# Mutating an antibody Fv against a lipoprotein

The binder, an antibody Fv, covers a surface of its lipoprotein target made mostly of loops and helical segments, where hydrophobic side chains lie among backbone groups available for hydrogen bonding. Every structure and binding effect described here is inferred by computation, not observed in an experiment.

Target sequence: MKKSIIFISLFSLLGCSASSLQKGAPIYSGHSTKNAAQLNKCLSPKWQNLHPQATSIETESGYRISAADDLFGMLSMALIQENANGGSDVTVYAASKGIGDPWGSAARSCI

Starting design: VH: QITLKESGPTLVKPTQTLTLTCTFSGFVLKGRFLRVSWIRQPPGKALEWLASINVYDDKYYNPSLKSRLTVTKDTSKNQVVLTMTNMDPVDTATYYCARDFDIIFDYWGQGTLVTVSS VL: DIQMTQSPSSLSTSVGDRVTITCRASQDIDNDLAWYQQKPGKAPKLLIYDANKRHSGVASRFSGSGSGTDFTFTISSLQPEDVATYFCQQGFELPPTFGQGTKLEIK

Binder residues are marked HC (heavy chain) or LC (light chain), and unmarked residues belong to the target. Numbering is sequential along each chain and follows no antibody scheme.

At the start, CDR-H1 lies against L50, P52, G98, P102 and W103. CDR-H3 covers H51, D69, F72 and L75, and also reaches S96 and I99. Each variant is made from, and compared with, the best design so far, initially the starting design.

## HC I104→Y

What happens when HC I104 becomes tyrosine? The modelled interface deteriorates sharply. The CDR-H3 isoleucine rests against F72 in a target loop, whereas the variant cannot be placed reliably on the target. A rigid, wider ring may not fit beside F72, though no new contacts are available to confirm this.

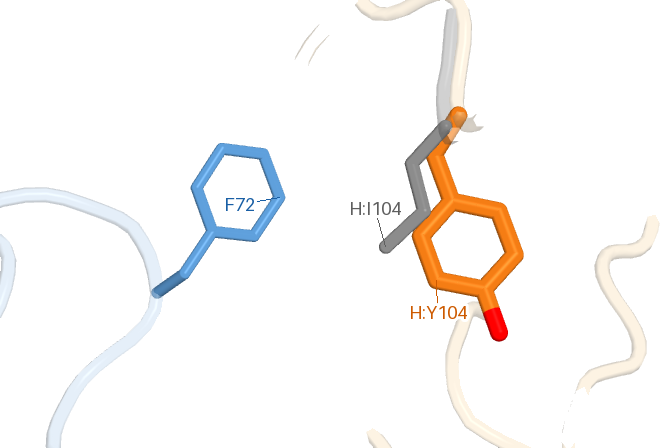
HC I104→Y is overlaid on the earlier design's pose near F72, with the old side chain gray, the new one orange and the target blue. In every panel, a dashed line is a polar contact in that particular model; a bond that most other predictions lack is treated as absent in the text.

## HC F101→K

How does lysine fare in place of HC F101? It makes the modelled interface deteriorate severely. The phenylalanine lies against H51, D69, F72 and L75, and with lysine no dependable binding arrangement emerges. Although D69 offers an opposite charge, this partly hydrophobic site probably suits a flat ring better than a flexible, charged chain.

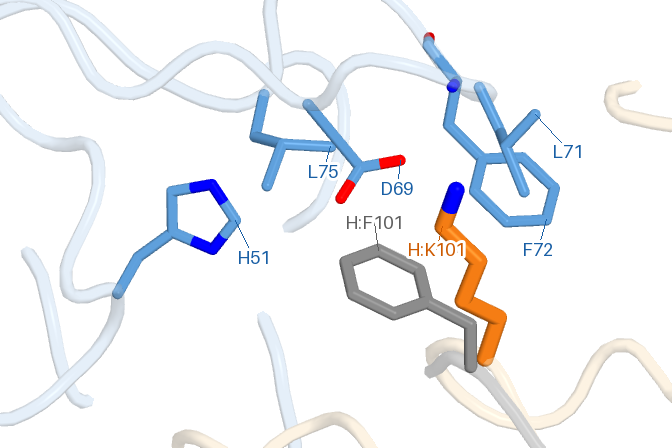
HC F101→K is overlaid on the earlier pose among H51, D69, L71, F72 and L75.

## HC G31→L

What does leucine do at HC G31? The modelled interface deteriorates greatly. This CDR-H1 glycine only grazes N49, L50 and P52, and the variant's position on the target is uncertain. Light contact need not mean spare room: the loop may pass too close for a side chain, or need a backbone shape that favors glycine.

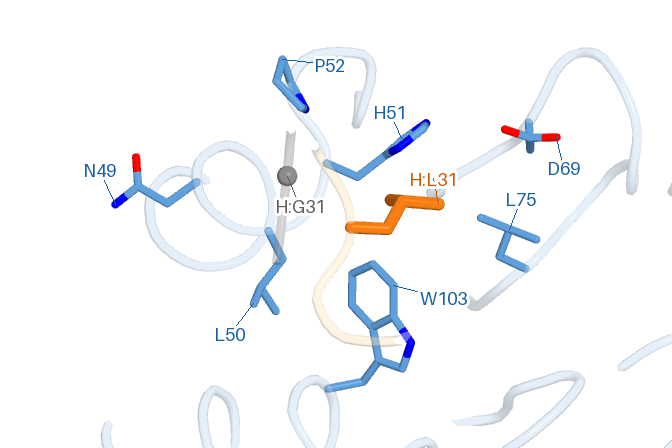
HC G31→L is shown with N49, L50, H51, P52, D69, L75 and W103.

## HC R32→Y

What follows from exchanging HC R32 for tyrosine? The modelled interface improves greatly, and this variant becomes the best design so far. Like arginine, tyrosine lies against L50 and P102 and hydrogen-bonds to L50, backbone to backbone. It adds a similar bond with N49 and a hydrogen bond to the backbone of I99.

The binder shifts, and HC F33 loses touch with G98. The gain plausibly comes from fuller backbone pairing, perhaps helped by removing a charge beside hydrophobic residues.

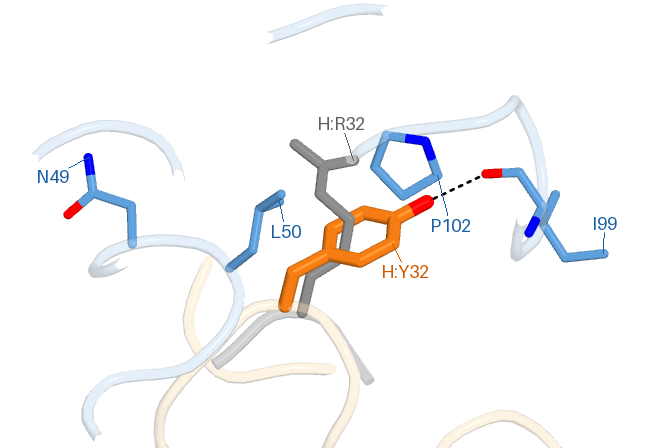
HC R32→Y appears beside N49, L50, I99 and P102.

## HC F101→W / LC D32→S

How does the design respond to tryptophan at HC F101 with serine at LC D32? Its modelled interface deteriorates markedly. Tryptophan still meets H51, D69 and F72 but misses L75, while serine gives up the aspartate's faint contact with S96. HC D102 also loses its hydrogen bond to S96, and HC D106 leaves F72. The larger ring may unsettle CDR-H3, but the effects of the two mutations cannot be separated.

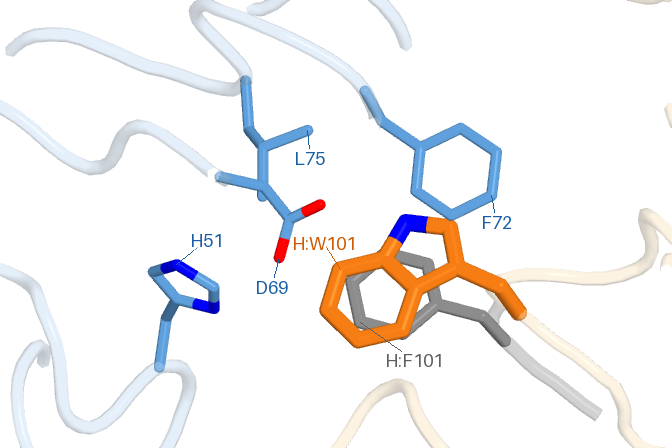
HC F101→W is shown among H51, D69, F72 and L75.

## HC Y32→G / HC F33→L

What if HC Y32 becomes glycine and HC F33 leucine? The modelled interface holds about level, and neither mutation is carried forward. Glycine loses the tyrosine's contacts with L50, I99 and P102 but keeps the backbone bonds to N49 and L50. Leucine touches L50, P102 and W103, as phenylalanine does, and adds a backbone bond with L50.

The binder shifts, LC N31 bonds to the backbone of A95, and LC D32 replaces HC D102 as the partner of S96. These new hydrogen bonds may offset the lost packing.

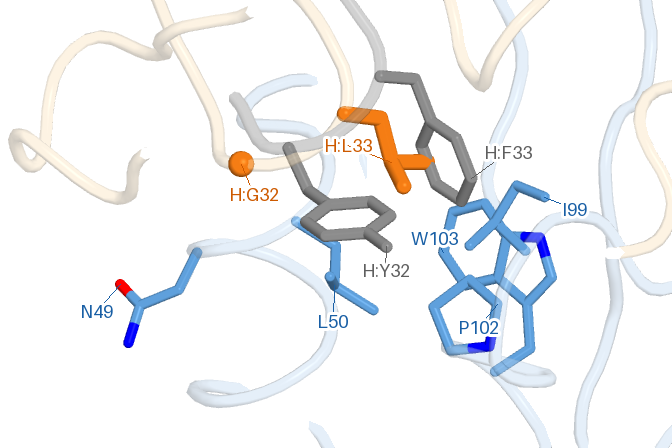
HC Y32→G / HC F33→L is drawn with N49, L50, I99, P102 and W103.

## HC F33→W / HC D102→I

What comes of tryptophan at HC F33 together with isoleucine at HC D102? The modelled interface deteriorates steeply. Beforehand, HC F33 sits against L50, P102 and W103, and HC D102 hydrogen-bonds to S96. Afterwards, no trustworthy placement is found. Tryptophan may be too bulky, and isoleucine's side chain cannot form a hydrogen bond, so either could be responsible.

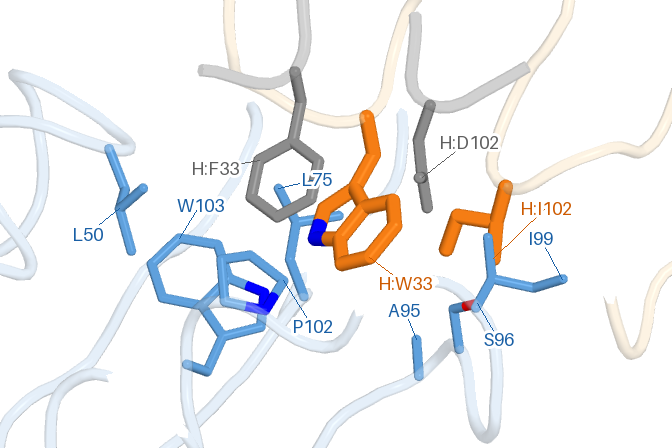
HC F33→W / HC D102→I appears with L50, L75, A95, S96, I99, P102 and W103.

## HC F33→L

How does HC F33→L behave alone? The modelled interface deteriorates by a wide margin. Leucine keeps contact with W103 but loses L50 and P102, and HC Y32 loses its bond to I99. The hydrogen bond to S96 passes from HC D102 to LC D32.

The same leucine is tolerated next to HC G32, which suggests that a flexible neighbor lets the shorter side chain settle against the target.

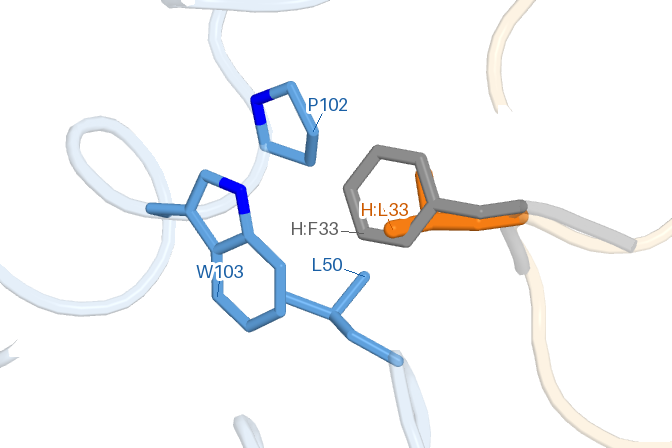
HC F33→L is shown beside L50, P102 and W103.

## HC G31→L, beside HC Y32

With tyrosine now next door, what does HC G31→L do? Once more, the modelled interface deteriorates sharply. Glycine's glancing contacts with N49, L50 and P52 give way to an ill-defined complex. Since leucine fares badly beside both arginine and tyrosine, the constraint seems to belong to this position itself.

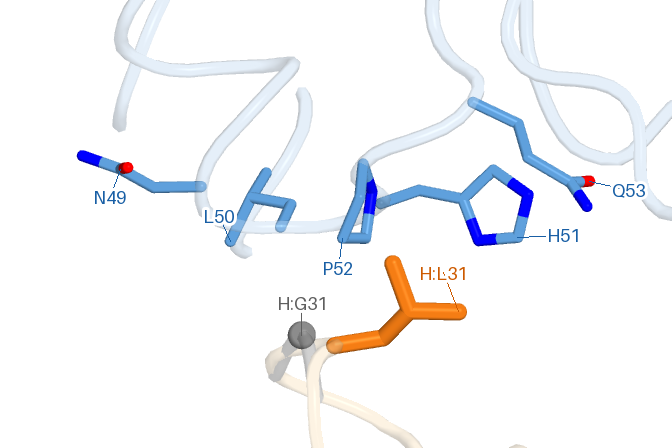
HC G31→L is overlaid on the earlier pose near N49, L50, H51, P52 and Q53.

## HC F33→V / HC R99→Y

What is the effect of valine at HC F33 plus tyrosine at HC R99? The modelled interface deteriorates heavily. Valine removes the ring that meets L50, P102 and W103, while tyrosine replaces a CDR-H3 arginine that just brushes L71 and F72. The variant has no reliable placement, so contacts cannot show which mutation matters more.

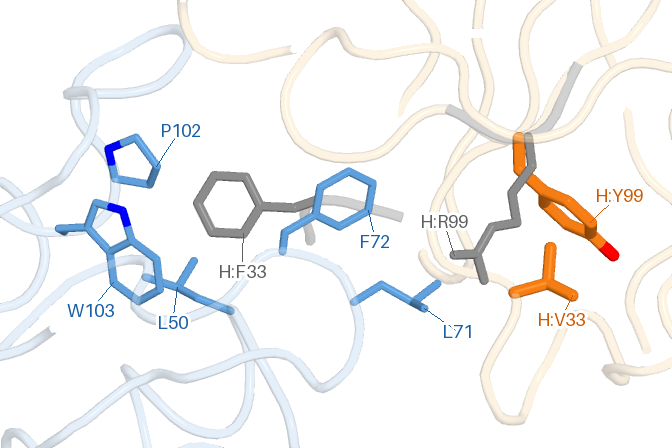
HC F33→V / HC R99→Y is overlaid on the earlier pose with L50, L71, F72, P102 and W103.

## HC F33→V

And what of HC F33→V by itself? A large deterioration of the modelled interface follows, again without a well-defined complex. Valine is therefore enough to do the damage, and the effect of HC R99→Y remains unknown. Short and branched near the backbone, valine probably cannot span L50, P102 and W103 as phenylalanine does.

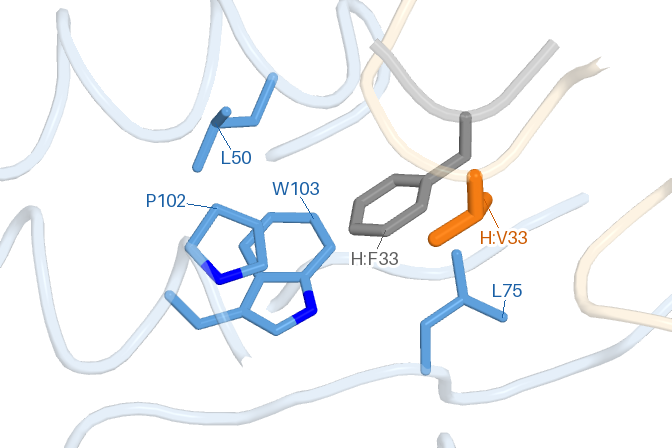
HC F33→V is drawn near L50, L75, P102 and W103.

## HC G31→A / HC D102→E

How do alanine at HC G31 and glutamate at HC D102 fare together? The modelled interface deteriorates drastically. The glycine skims N49, L50 and P52 and the aspartate bonds to S96, but the variant cannot be positioned with confidence, although each mutation adds only one carbon. The leucine variants cast suspicion on the loss of glycine, yet glutamate may also contribute.

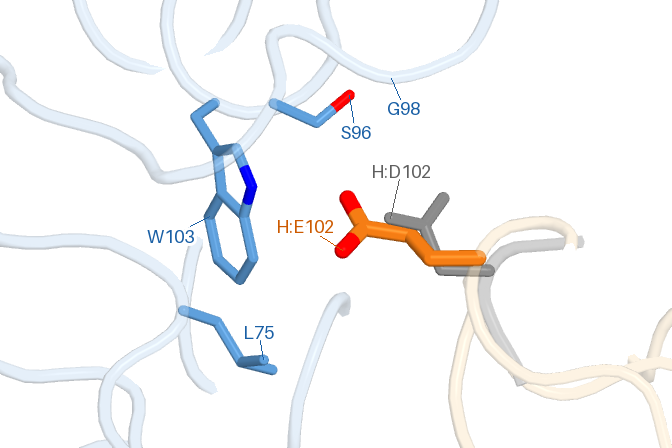
HC D102→E appears with L75, S96, G98 and W103.

## HC F33→M

What happens with methionine at HC F33? The modelled interface deteriorates strongly. Methionine reaches W103 but not L50 or P102, and the bond between HC D102 and S96 disappears. Hydrophobicity alone seems insufficient: next to HC Y32, neither leucine, valine nor methionine reproduces the way the phenyl ring bridges these helical residues.

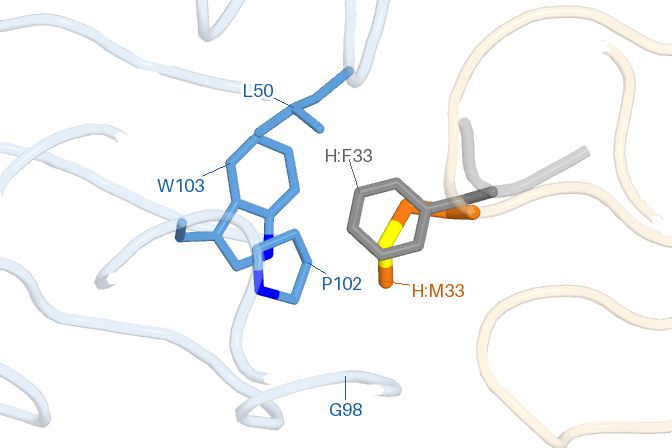
HC F33→M is shown with L50, G98, P102 and W103.

## LC D32→N / LC H55→F

What results from asparagine at LC D32 and phenylalanine at LC H55? The modelled interface improves, and both mutations join HC R32→Y in the best design so far. In CDR-L1, asparagine hydrogen-bonds to S96, which the aspartate hardly reaches. In CDR-L2, phenylalanine settles against F72, whereas the histidine has no lasting contact.

The binder shifts, and HC D102 loses its own bond to S96. Aromatic packing and a neutral partner for the serine could both help, but neither is tested alone.

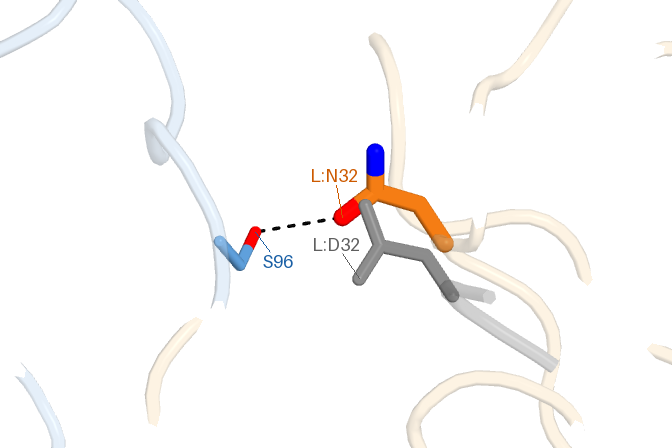
LC D32→N is drawn next to S96.

## HC I103→W / HC I104→M

How does the design fare with tryptophan at HC I103 and methionine at HC I104? Its modelled interface improves, so both are carried forward. HC I103 by now only grazes I99, while tryptophan rests against it. Methionine preserves the contact with F72, perhaps because it can bend where the earlier tyrosine could not.

Elsewhere, LC L46 meets F72, LC N31 meets S96, and LC N32 moves its hydrogen bond from S96 to the backbone of K97. Fuller packing on the target's loops may explain the gain, which belongs to the pair.

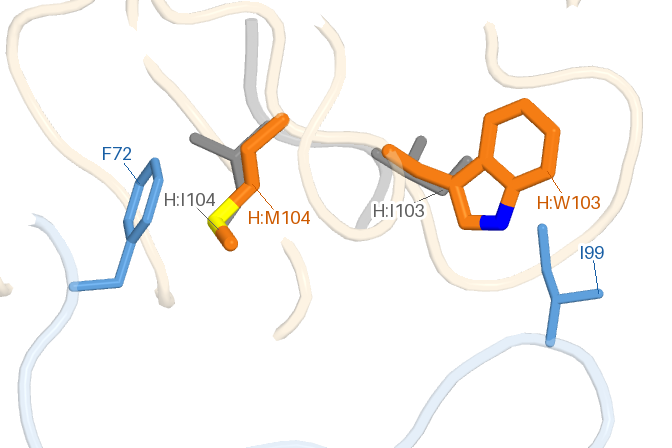
HC I103→W / HC I104→M is shown with F72 and I99.

## HC Y56→K / LC N31→L

What do lysine at HC Y56 and leucine at LC N31 bring? The modelled interface deteriorates, and the pair is dropped. The CDR-H2 tyrosine hydrogen-bonds to the backbone of N49, a residue that lysine scarcely touches. LC N31 bonds to the backbone of A95 and leans on S96, while leucine makes no consistent contact. LC N32 also switches from K97 back to S96. Losing bonds to the target's backbone is a likely cause, though each mutation's share is unknown.

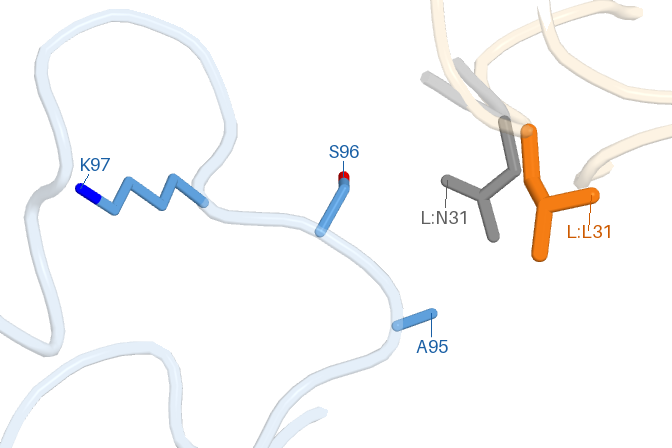
LC N31→L appears beside A95, S96 and K97.

## HC Y32→G

What does HC Y32→G do with HC F33 left in place? The modelled interface improves, and the glycine is kept. At this stage the tyrosine still touches L50 and P102 but no longer bonds to I99. Glycine gives up that packing and retains the backbone bonds with N49 and L50.

New backbone bonds join HC F33 to L50 and LC G91 to I99. Removing the side chain probably lets the main chains fit more closely. Tyrosine and glycine both pair with N49 where arginine does not, suggesting that backbone fit matters more here than bulk.

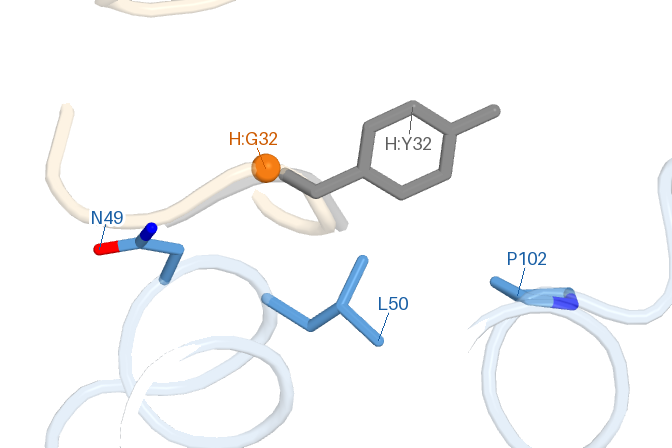
HC Y32→G is shown with N49, L50 and P102.

## The resulting design

The best design overall carries HC R32→G / HC I103→W / HC I104→M / LC D32→N / LC H55→F. Its modelled interface is greatly improved over the start and is predicted with confidence.

Final design: VH: QITLKESGPTLVKPTQTLTLTCTFSGFVLKGGFLRVSWIRQPPGKALEWLASINVYDDKYYNPSLKSRLTVTKDTSKNQVVLTMTNMDPVDTATYYCARDFDWMFDYWGQGTLVTVSS VL: DIQMTQSPSSLSTSVGDRVTITCRASQDIDNNLAWYQQKPGKAPKLLIYDANKRFSGVASRFSGSGSGTDFTFTISSLQPEDVATYFCQQGFELPPTFGQGTKLEIK

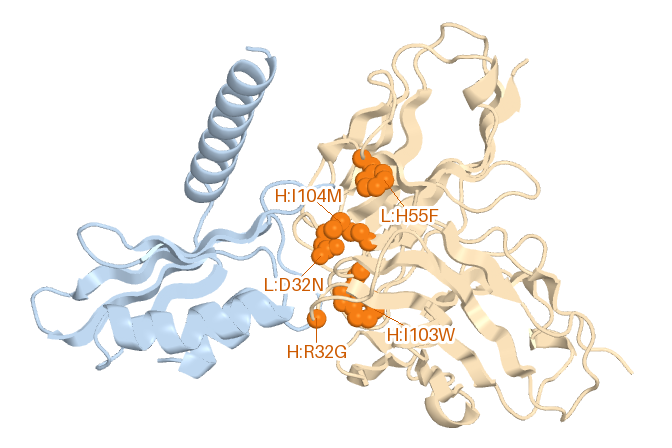
The whole final complex is shown with the target pale blue, the binder pale orange and the side chains that differ from the start as orange spheres.

## What this target wants from a binder

At the helical patch, the predictions favor close backbone pairing with N49 and L50, supported by HC G31 and HC G32. They favor phenylalanine at HC 33 to bridge L50, P102 and W103, and again at HC 101 to cover H51, D69, F72 and L75.

On the loops, they favor hydrophobic company for F72, supplied by flexible HC M104 and aromatic LC F55 alongside LC L46 and LC Y49, and a broad ring such as HC W103 against I99. Neutral hydrogen-bonding side chains suit the polar sites: HC Y56 at N49, and LC N31 and LC N32 along A95 to K97. Most of these preferences rest on paired mutations, so they are less certain individually.

The predictions argue against enlarging HC G31, placing lysine at HC 101 or tyrosine at HC 104, and probably against tryptophan at HC 101. They also disfavor replacing HC F33, where leucine is tolerated only in the variant with glycine at HC 32.